How a two-helix minibinder meets a DUF3795 domain protein

The target is a bacterial protein containing a DUF3795 domain, and the chain used here may be only one domain of it. The binder is a 64-residue minibinder whose two helices lie against the target.

Target sequence: MDTGWLAACGLDCGPCEIRLAPADEVAARVVVDWFRSQGWLAEGEGMAQVLDRKMYCTGCLGSRETHWSADCWILTCCVDQRGHDNCAQCERFPCPRLVDWARQNEGYGAALARLQRLHAGSGMPPA
Starting binder sequence: SEEERRKERLEKLGKALAEQGKKNTAPEYGDIKKLSPEERYKHFREFASKAHNEFHAIMAKMQQ

A model of the two together, with the target as the first chain:
């Protein structure tokens, strides 16, 4: 049984409000207020609409219908095409495309670093 | 307590996300307060990847 909420890209989705919103009132409030500010929800809409419209995430190993970005290239390559749980399990890790993706912000950089630690601990040779 | 610290962190995150939302524009959608439900969902799906980036950028900064 997989007990972790590690994304294919290395993000730790355990504490992520997007994943937590269906079951956590505080996370739900954050997500609803955010969506209203972006125009994705009307002022009178709330968590009922988020659930109905599947505007949340159940992780990279869950349903694509409830994945934040259904066409995520990392998810498609890593999970759908190669059959891995995350990119640290790939023989090409860390591929240049993933490295470039991780440069977009510090959170994505931390995700890559987490995968680097996992890859080093696995005994898999460097690519 | 841990619960109170978590609630304070999430409140701060919510304020940061709302502030970012005020700066975002979607010219092809006009006044976002007047969108139909279908237009709101289409807008959501078009911008989901950018929003994910912004969300995690803000989360990373809040850990500093």
């Amino acid at each position: 049984m997989d007990t972790g909420w590690l994304a294919a890209c290395g993000l730790d989705c355990g504490p992520c409000e997007i994943r937590l919103a269906p079951a956590d009132e505080v996370a739900a409030r954050v997500v609803v207020d955010w969506f209203r500010s972006q125009g994705w929800l009307a002022e009178g809409e709330g968590m009922a609409q988020v659930l109905d419209r599947k505007m949340y995430c159940t992780g990279c190993l869950g349903s694509r219908e409830t994945h934040w970005s259904a066409d995520c290239w990392i998810l498609t390559c890593c999970v759908d095409q190669r059959g891995h749980d995350n990119c640290a399990q790939c023989e090409r890790f860390p591929c240049p495309r993933l490295v470039d993706w991780a440069r977009q912000n510090e959170g994505y950089g931390a995700a890559l670093a987490r995968l680097q630690r996992l890859h080093a601990g696995s005994g898999m040779p460097p690519a | 307590s841990e619960e109170e610290r978590r609630k304070e962190r999430l409140e701060k995150l919510g304020k940061a996300l709302a502030e970012q939302g005020k700066k975002n524009t979607a010219p092809e959608y006009g006044d976002i307060k007047k969108l139909s439900p279908e237009e709101r969902y289409k807008h959501f799906r078009e911008f989901a990847s950018k929003a994910h980036n912004e969300f995690h950028a803000i989360m990373a900064k809040m850990q500093q």

The site on the target combines helices and loops. Trp34, Trp40 and Trp68 offer broad aromatic surfaces, Val26 and Val30 add a greasy strip, and Glu17, Asp24 and Asp71 bring negative charge. In the starting binder, helix 1 covers the valine strip and helix 2 runs across the tryptophans. Nothing here comes from the lab: the structures are computed, and each effect is called from a structure prediction model's own score for the interface. Each step mutates the template, meaning the best design so far.

1. Q: Would p.Ala48Ile, in the middle of helix 2, hurt how this binder sticks to the target?
A: Yes, it's predicted to hurt, and badly, so the template stays. Ala48 packs on the target's Trp68 and also hydrogen-bonds to it through its own backbone. Ile48 keeps the packing but loses that bond, and the side chains of binder His43 and Arg45 lose bonds to the target's backbone. The larger side chain probably crowds a close contact.

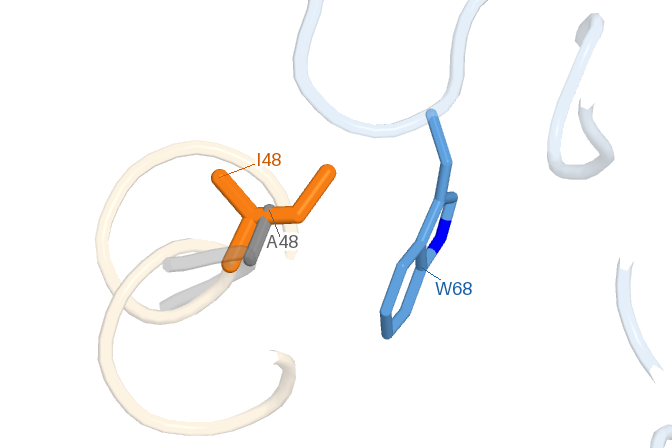
Close-up of p.Ala48Ile beside target Trp68, with the old side chain gray, the new one orange and the target blue. In every panel, a dashed line is a polar contact in that particular model; the description keeps to bonds found in a majority of the models.

2. Q: Can you tell me, please, whether binding to the target gets worse or better with the p.Lys7Gln, p.Phe44Asn and p.Arg45Met variant?
A: Much worse, most likely, and the template is kept. Before the change, Lys7 packs on target Val26, Phe44 on Trp40, Met55 and Trp68, and Arg45 bonds to the backbone of Trp68. Afterwards the model can't settle the binder on the site. Swapping aromatic Phe44 for small, polar asparagine may be costly among those residues, but the three mutations aren't separated.

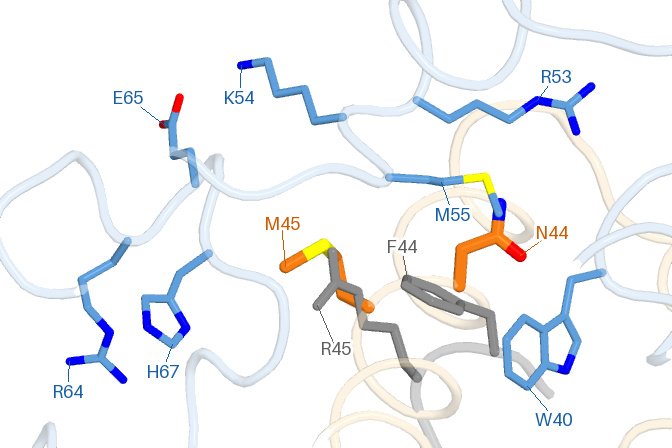
Close-up of p.Phe44Asn and p.Arg45Met, with target residues including Trp40, Met55 and His67.

3. Q: How do p.Arg9Glu, p.Phe44Tyr and p.Ala51Val look together for binding?
A: Poor; binding is predicted to deteriorate sharply, and the template is unchanged. Arg9 on helix 1 forms a salt bridge with target Glu17, while Phe44 and Ala51 on helix 2 pack against tryptophans. The variant has no reliable placement on the target. Glu9 would bring negative charge towards Glu17, a likely source of repulsion, though the blame can't be divided.

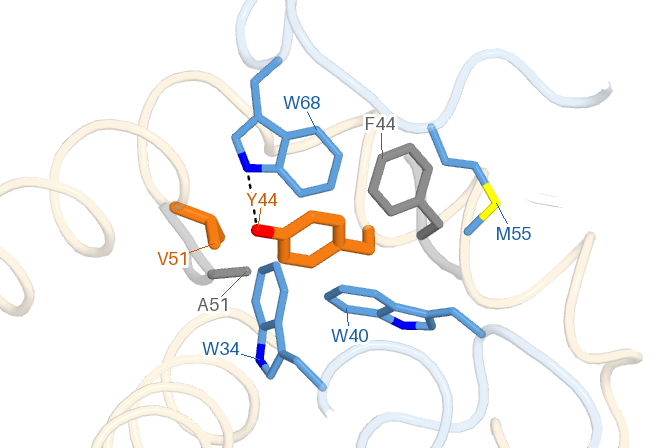
Close-up of p.Phe44Tyr and p.Ala51Val, with target Trp34, Trp40, Met55 and Trp68.

4. Q: Is the p.Phe55Tyr variant, on helix 2, worth pursuing for binding?
A: Not for binding; it's predicted to be unchanged, so the template stays. Phe55 packs on target Cys16, Glu17, Ile18 and Trp34. Tyr55 keeps most of that packing and adds hydrogen bonds to Glu17. The ring appears to matter more here than the extra hydroxyl.

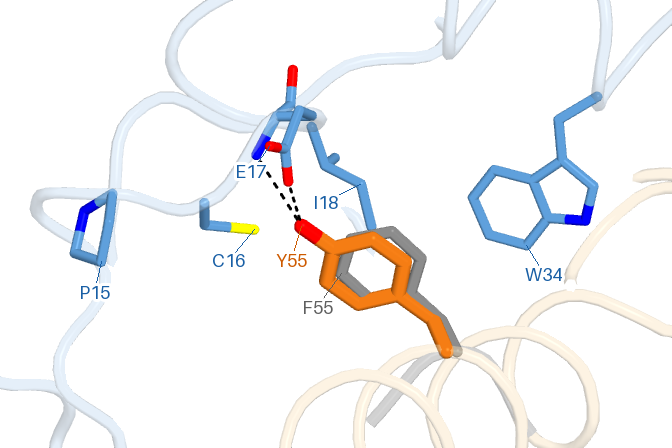
Close-up of p.Phe55Tyr, with target Pro15, Cys16, Glu17, Ile18 and Trp34.

5. Q: Would p.Ala48Leu hurt how this binder sticks to the target?
A: Yes, a large loss is predicted, and the template holds. As with isoleucine, Leu48 still packs on target Trp68 but the backbone hydrogen bond to it goes. Nearby, binder Arg40 and His43 lose bonds to the backbones of target Gly39 and Gln38. Two bulky side chains fail alike, which suggests there is little room at this position.

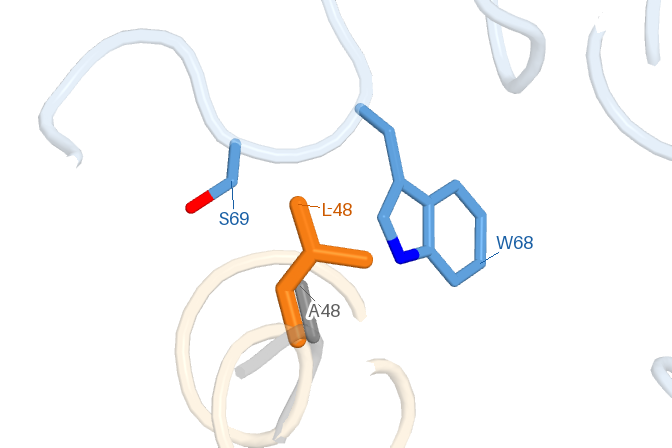
Close-up of p.Ala48Leu, with target Trp68 and Ser69.

6. Q: Can you tell me, please, whether binding to the target gets worse or better with the p.Met59Lys variant, near the end of helix 2?
A: Better, most likely, and Lys59 joins the template. Met59 only grazes target Glu17, whereas Lys59 forms a salt bridge with it. Some contacts slip elsewhere, including His43's packing on target Trp40. Placing positive charge beside an acidic residue plausibly outweighs those losses.

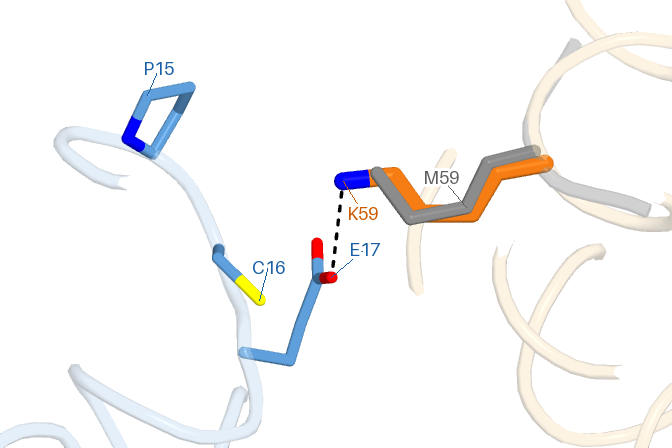
Close-up of p.Met59Lys, with target Pro15, Cys16 and Glu17.

7. Q: How does p.Ser49His, on helix 2, look for binding?
A: Unremarkable, with binding predicted to be unchanged; the template stays as it was. Ser49 has just a marginal contact with target Tyr108. His49 hydrogen-bonds to Asp71 and packs on Cys72, while binder Arg45 loses its bond to the backbone of Lys54. The new contacts may simply be offset by that loss.

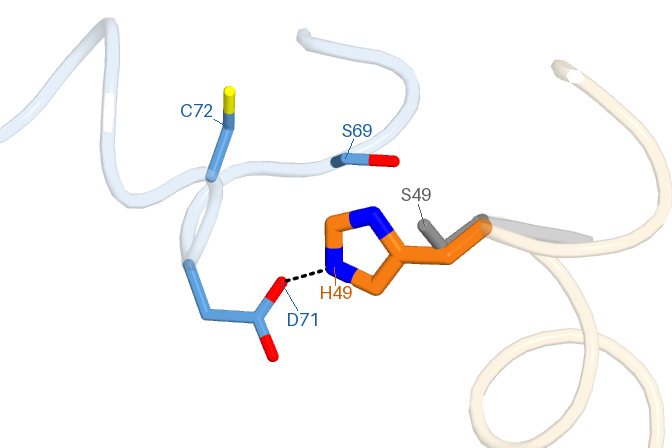
Close-up of p.Ser49His, with target Ser69, Asp71 and Cys72.

8. Q: Is the variant with p.Leu17Val, p.Gly21Ile and p.Ala51Gln worth pursuing for binding?
A: No, it's predicted to bind far worse, and the template is retained. Leu17 packs on target Trp34, but Val17 has no lasting contact. Ile21, like Gly21, makes only slight contact. Gln51 gains hydrogen bonds to Trp34 and Gln38, yet Leu10 and Leu13 on helix 1 lose packing on Glu17. Added polar bonds don't rescue the set, and no single mutation can be blamed.

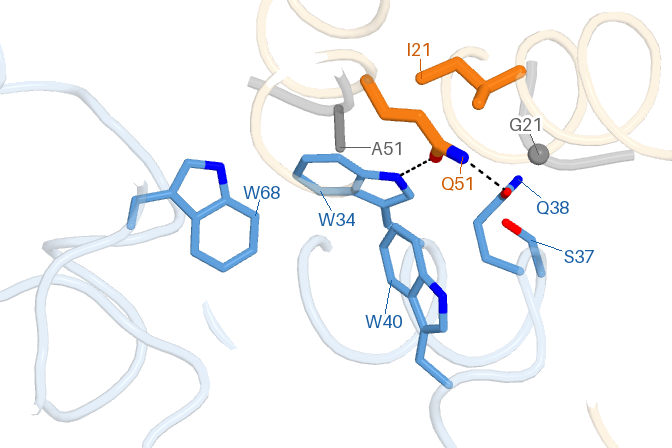
Close-up of p.Gly21Ile and p.Ala51Gln, with target Trp34, Ser37, Gln38, Trp40 and Trp68.

9. Q: Would p.His52Val, on helix 2, hurt how this binder sticks to the target?
A: Yes, it's predicted to hurt, so the template is not updated. His52 packs on target Trp68 and Tyr108 and hydrogen-bonds to Tyr108. Val52 retains only the Trp68 packing. Valine has neither an aromatic ring nor a polar group, which probably explains the lost partnership with Tyr108.

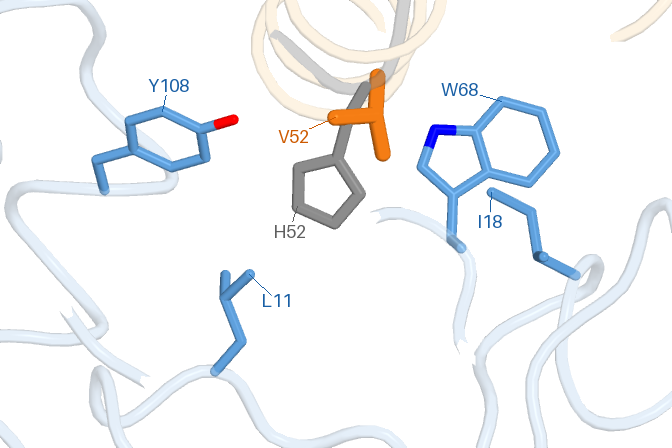
Close-up of p.His52Val, with target Leu11, Ile18, Trp68 and Tyr108.

10. Q: Can you tell me, please, whether binding to the target gets worse or better with the p.Gly14Ile, p.Arg40Leu and p.Phe55Val variant?
A: Much worse, most likely; the template stands. Gly14 and Arg40 make only light contact beforehand, while Phe55 packs on target Cys16, Glu17, Ile18 and Trp34. With all three changed, the predicted binder has no dependable position. Losing the ring at 55 is a plausible contributor, but the step doesn't isolate it.

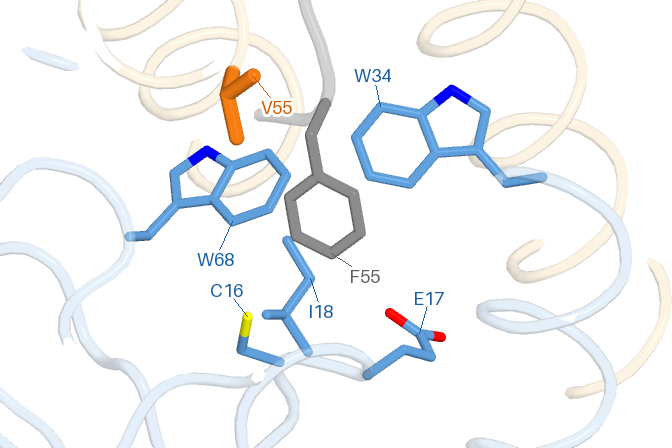
Close-up of p.Phe55Val, with target Cys16, Glu17, Ile18, Trp34 and Trp68.

11. Q: How do p.Ala18Lys, p.Tyr41Gln and p.Ser49His look together for binding?
A: Promising: binding is predicted to improve, and all three enter the template. Lys18 on helix 1 packs on target Asp33 and Ser37, where Ala18 hardly reaches. Gln41 trades Tyr41's packing on Arg53 for a hydrogen bond to its backbone, and His49 again bonds to Asp71. Since p.Ser49His alone made no real difference earlier, the gain may need the other mutations, but their shares are unknown.

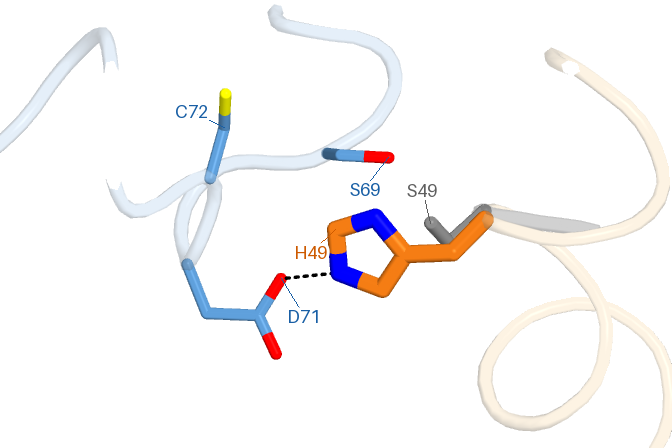
Close-up of p.Ser49His, with target Ser69, Asp71 and Cys72.

12. Q: Is the p.Gly21Tyr variant, on helix 1, worth pursuing for binding?
A: No, it's predicted to bind far worse, and the template remains. Gly21 lies lightly against target Ser37 and Gln38. Tyr21 packs on both, yet Lys18 loses its packing on Ser37, and Asn24 and Thr25 lose theirs on Gln38. The large ring probably displaces its neighbours.

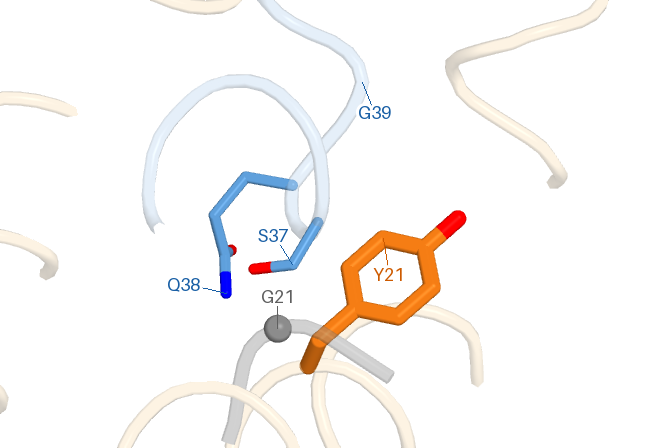
Close-up of p.Gly21Tyr, with target Ser37, Gln38 and Gly39.

13. Q: Would p.Arg6His, on helix 1, hurt how this binder sticks to the target?
A: Yes, it's predicted to hurt, so Arg6 stays in the template. Arg6 forms a salt bridge with target Asp24, and His6 finds no stable partner. Binder Lys7 also stops packing on Val26. Histidine is shorter and less reliably charged than arginine, a likely handicap beside an aspartate.

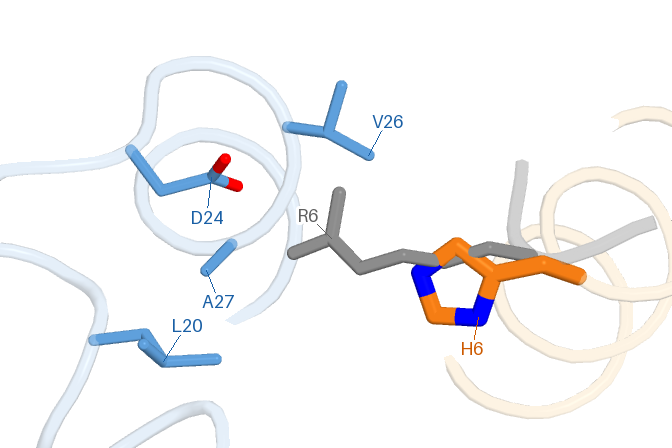
Close-up of p.Arg6His, with target Leu20, Asp24, Val26 and Ala27.

14. Q: Can you tell me, please, whether binding to the target gets worse or better with the p.Arg6Met variant?
A: Worse, most likely, and the template is again kept. The salt bridge to target Asp24 disappears, Met6 holds no steady contact, and Lys7 once more loses Val26. Methionine has length but no charge, so the positive charge itself seems to be what counts.

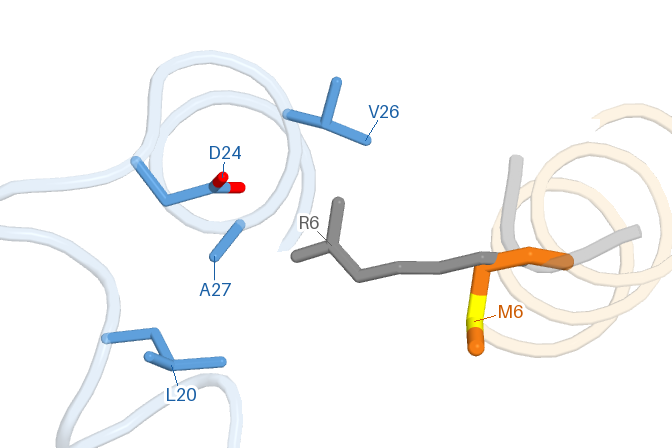
Close-up of p.Arg6Met, with target Leu20, Asp24, Val26 and Ala27.

15. Q: How does p.Pro27Glu, near the end of helix 1, look for binding?
A: Promising: binding is predicted to improve, and Glu27 is carried forward in the template. Neither Pro27 nor Glu27 holds a steady contact with the target. Nearby, Tyr29 gains packing on target Trp40, while Asn24 and Phe47 each lose some packing. These mixed shifts don't explain the gain.

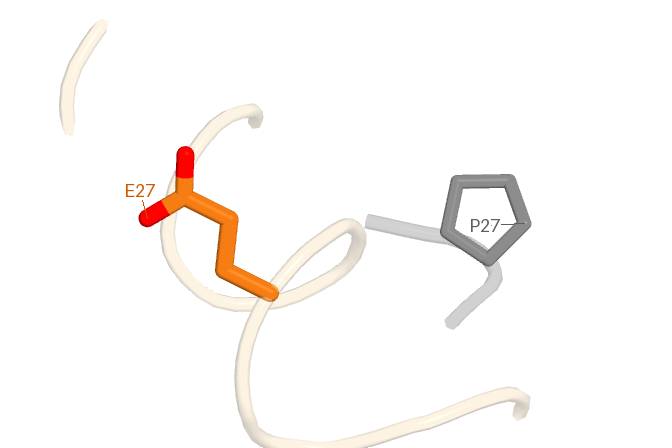
Close-up of p.Pro27Glu, with the old binder laid onto the new pose and no target residue close enough to be drawn.

16. Q: Is the variant with p.Arg45Val, p.Ala48Gly and p.Asn53Ser worth pursuing for binding?
A: Not for binding; it's predicted to be unchanged, so the template stays. Val45 loses Arg45's bonds to the backbones of target Arg53 and Lys54. Gly48 gives up packing on Trp68 but keeps its backbone hydrogen bond, and Ser53 preserves Asn53's contacts with Gln104, Asn105 and Tyr108. Small, polar serine seems able to stand in for asparagine, though offsetting effects can't be excluded.

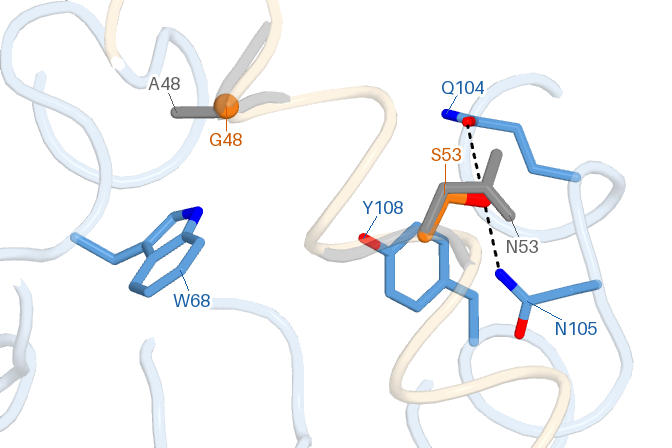
Close-up of p.Ala48Gly and p.Asn53Ser, with target Trp68, Gln104, Asn105 and Tyr108.

The best design overall is therefore the template from step 15, carrying p.Ala18Lys, p.Pro27Glu, p.Tyr41Gln, p.Ser49His and p.Met59Lys. Its predicted gain over the starting binder is large.

Final binder sequence: SEEERRKERLEKLGKALKEQGKKNTAEEYGDIKKLSPEERQKHFREFAHKAHNEFHAIKAKMQQ

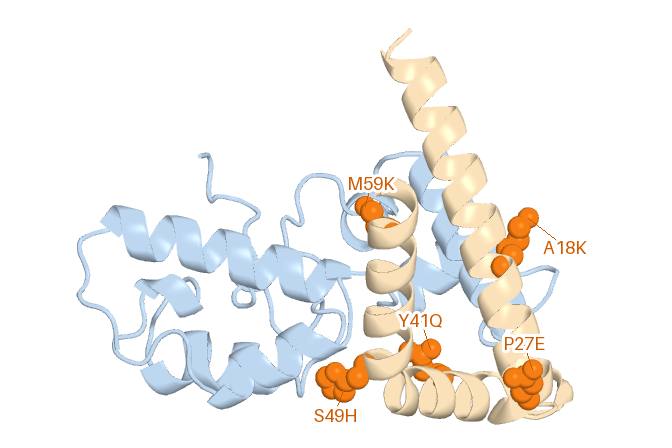
The whole final complex, with the target pale blue, the binder pale orange and the side chains that differ from the start shown as orange spheres.

Q: What does this target want from a binder?
A: The predictions favor positive charge opposite its acidic residues: arginine at binder position 6 for Asp24, and lysine at 59 for Glu17. They favor a small residue at 48, where alanine sits close to Trp68 and both isoleucine and leucine cost a great deal. Histidine suits 52, between Trp68 and Tyr108. At 55 an aromatic ring serves well, as phenylalanine or tyrosine; valine there appears only in a failed combination.

Other lessons are less certain. Phe44 and Ala51 pack among the tryptophans, and every set that changes them does badly, but always alongside other mutations. Lysine at 18, glutamine at 41 and histidine at 49 help as a group. Glutamate at 27 helps without a visible reason. Position 45 looks tolerant, since valine there belongs to a neutral set.

What to avoid, on these predictions, is bulk at 48 or 21, and loss of the charge at 6. A new contact is no guarantee either: Tyr21 gains packing and still scores far worse.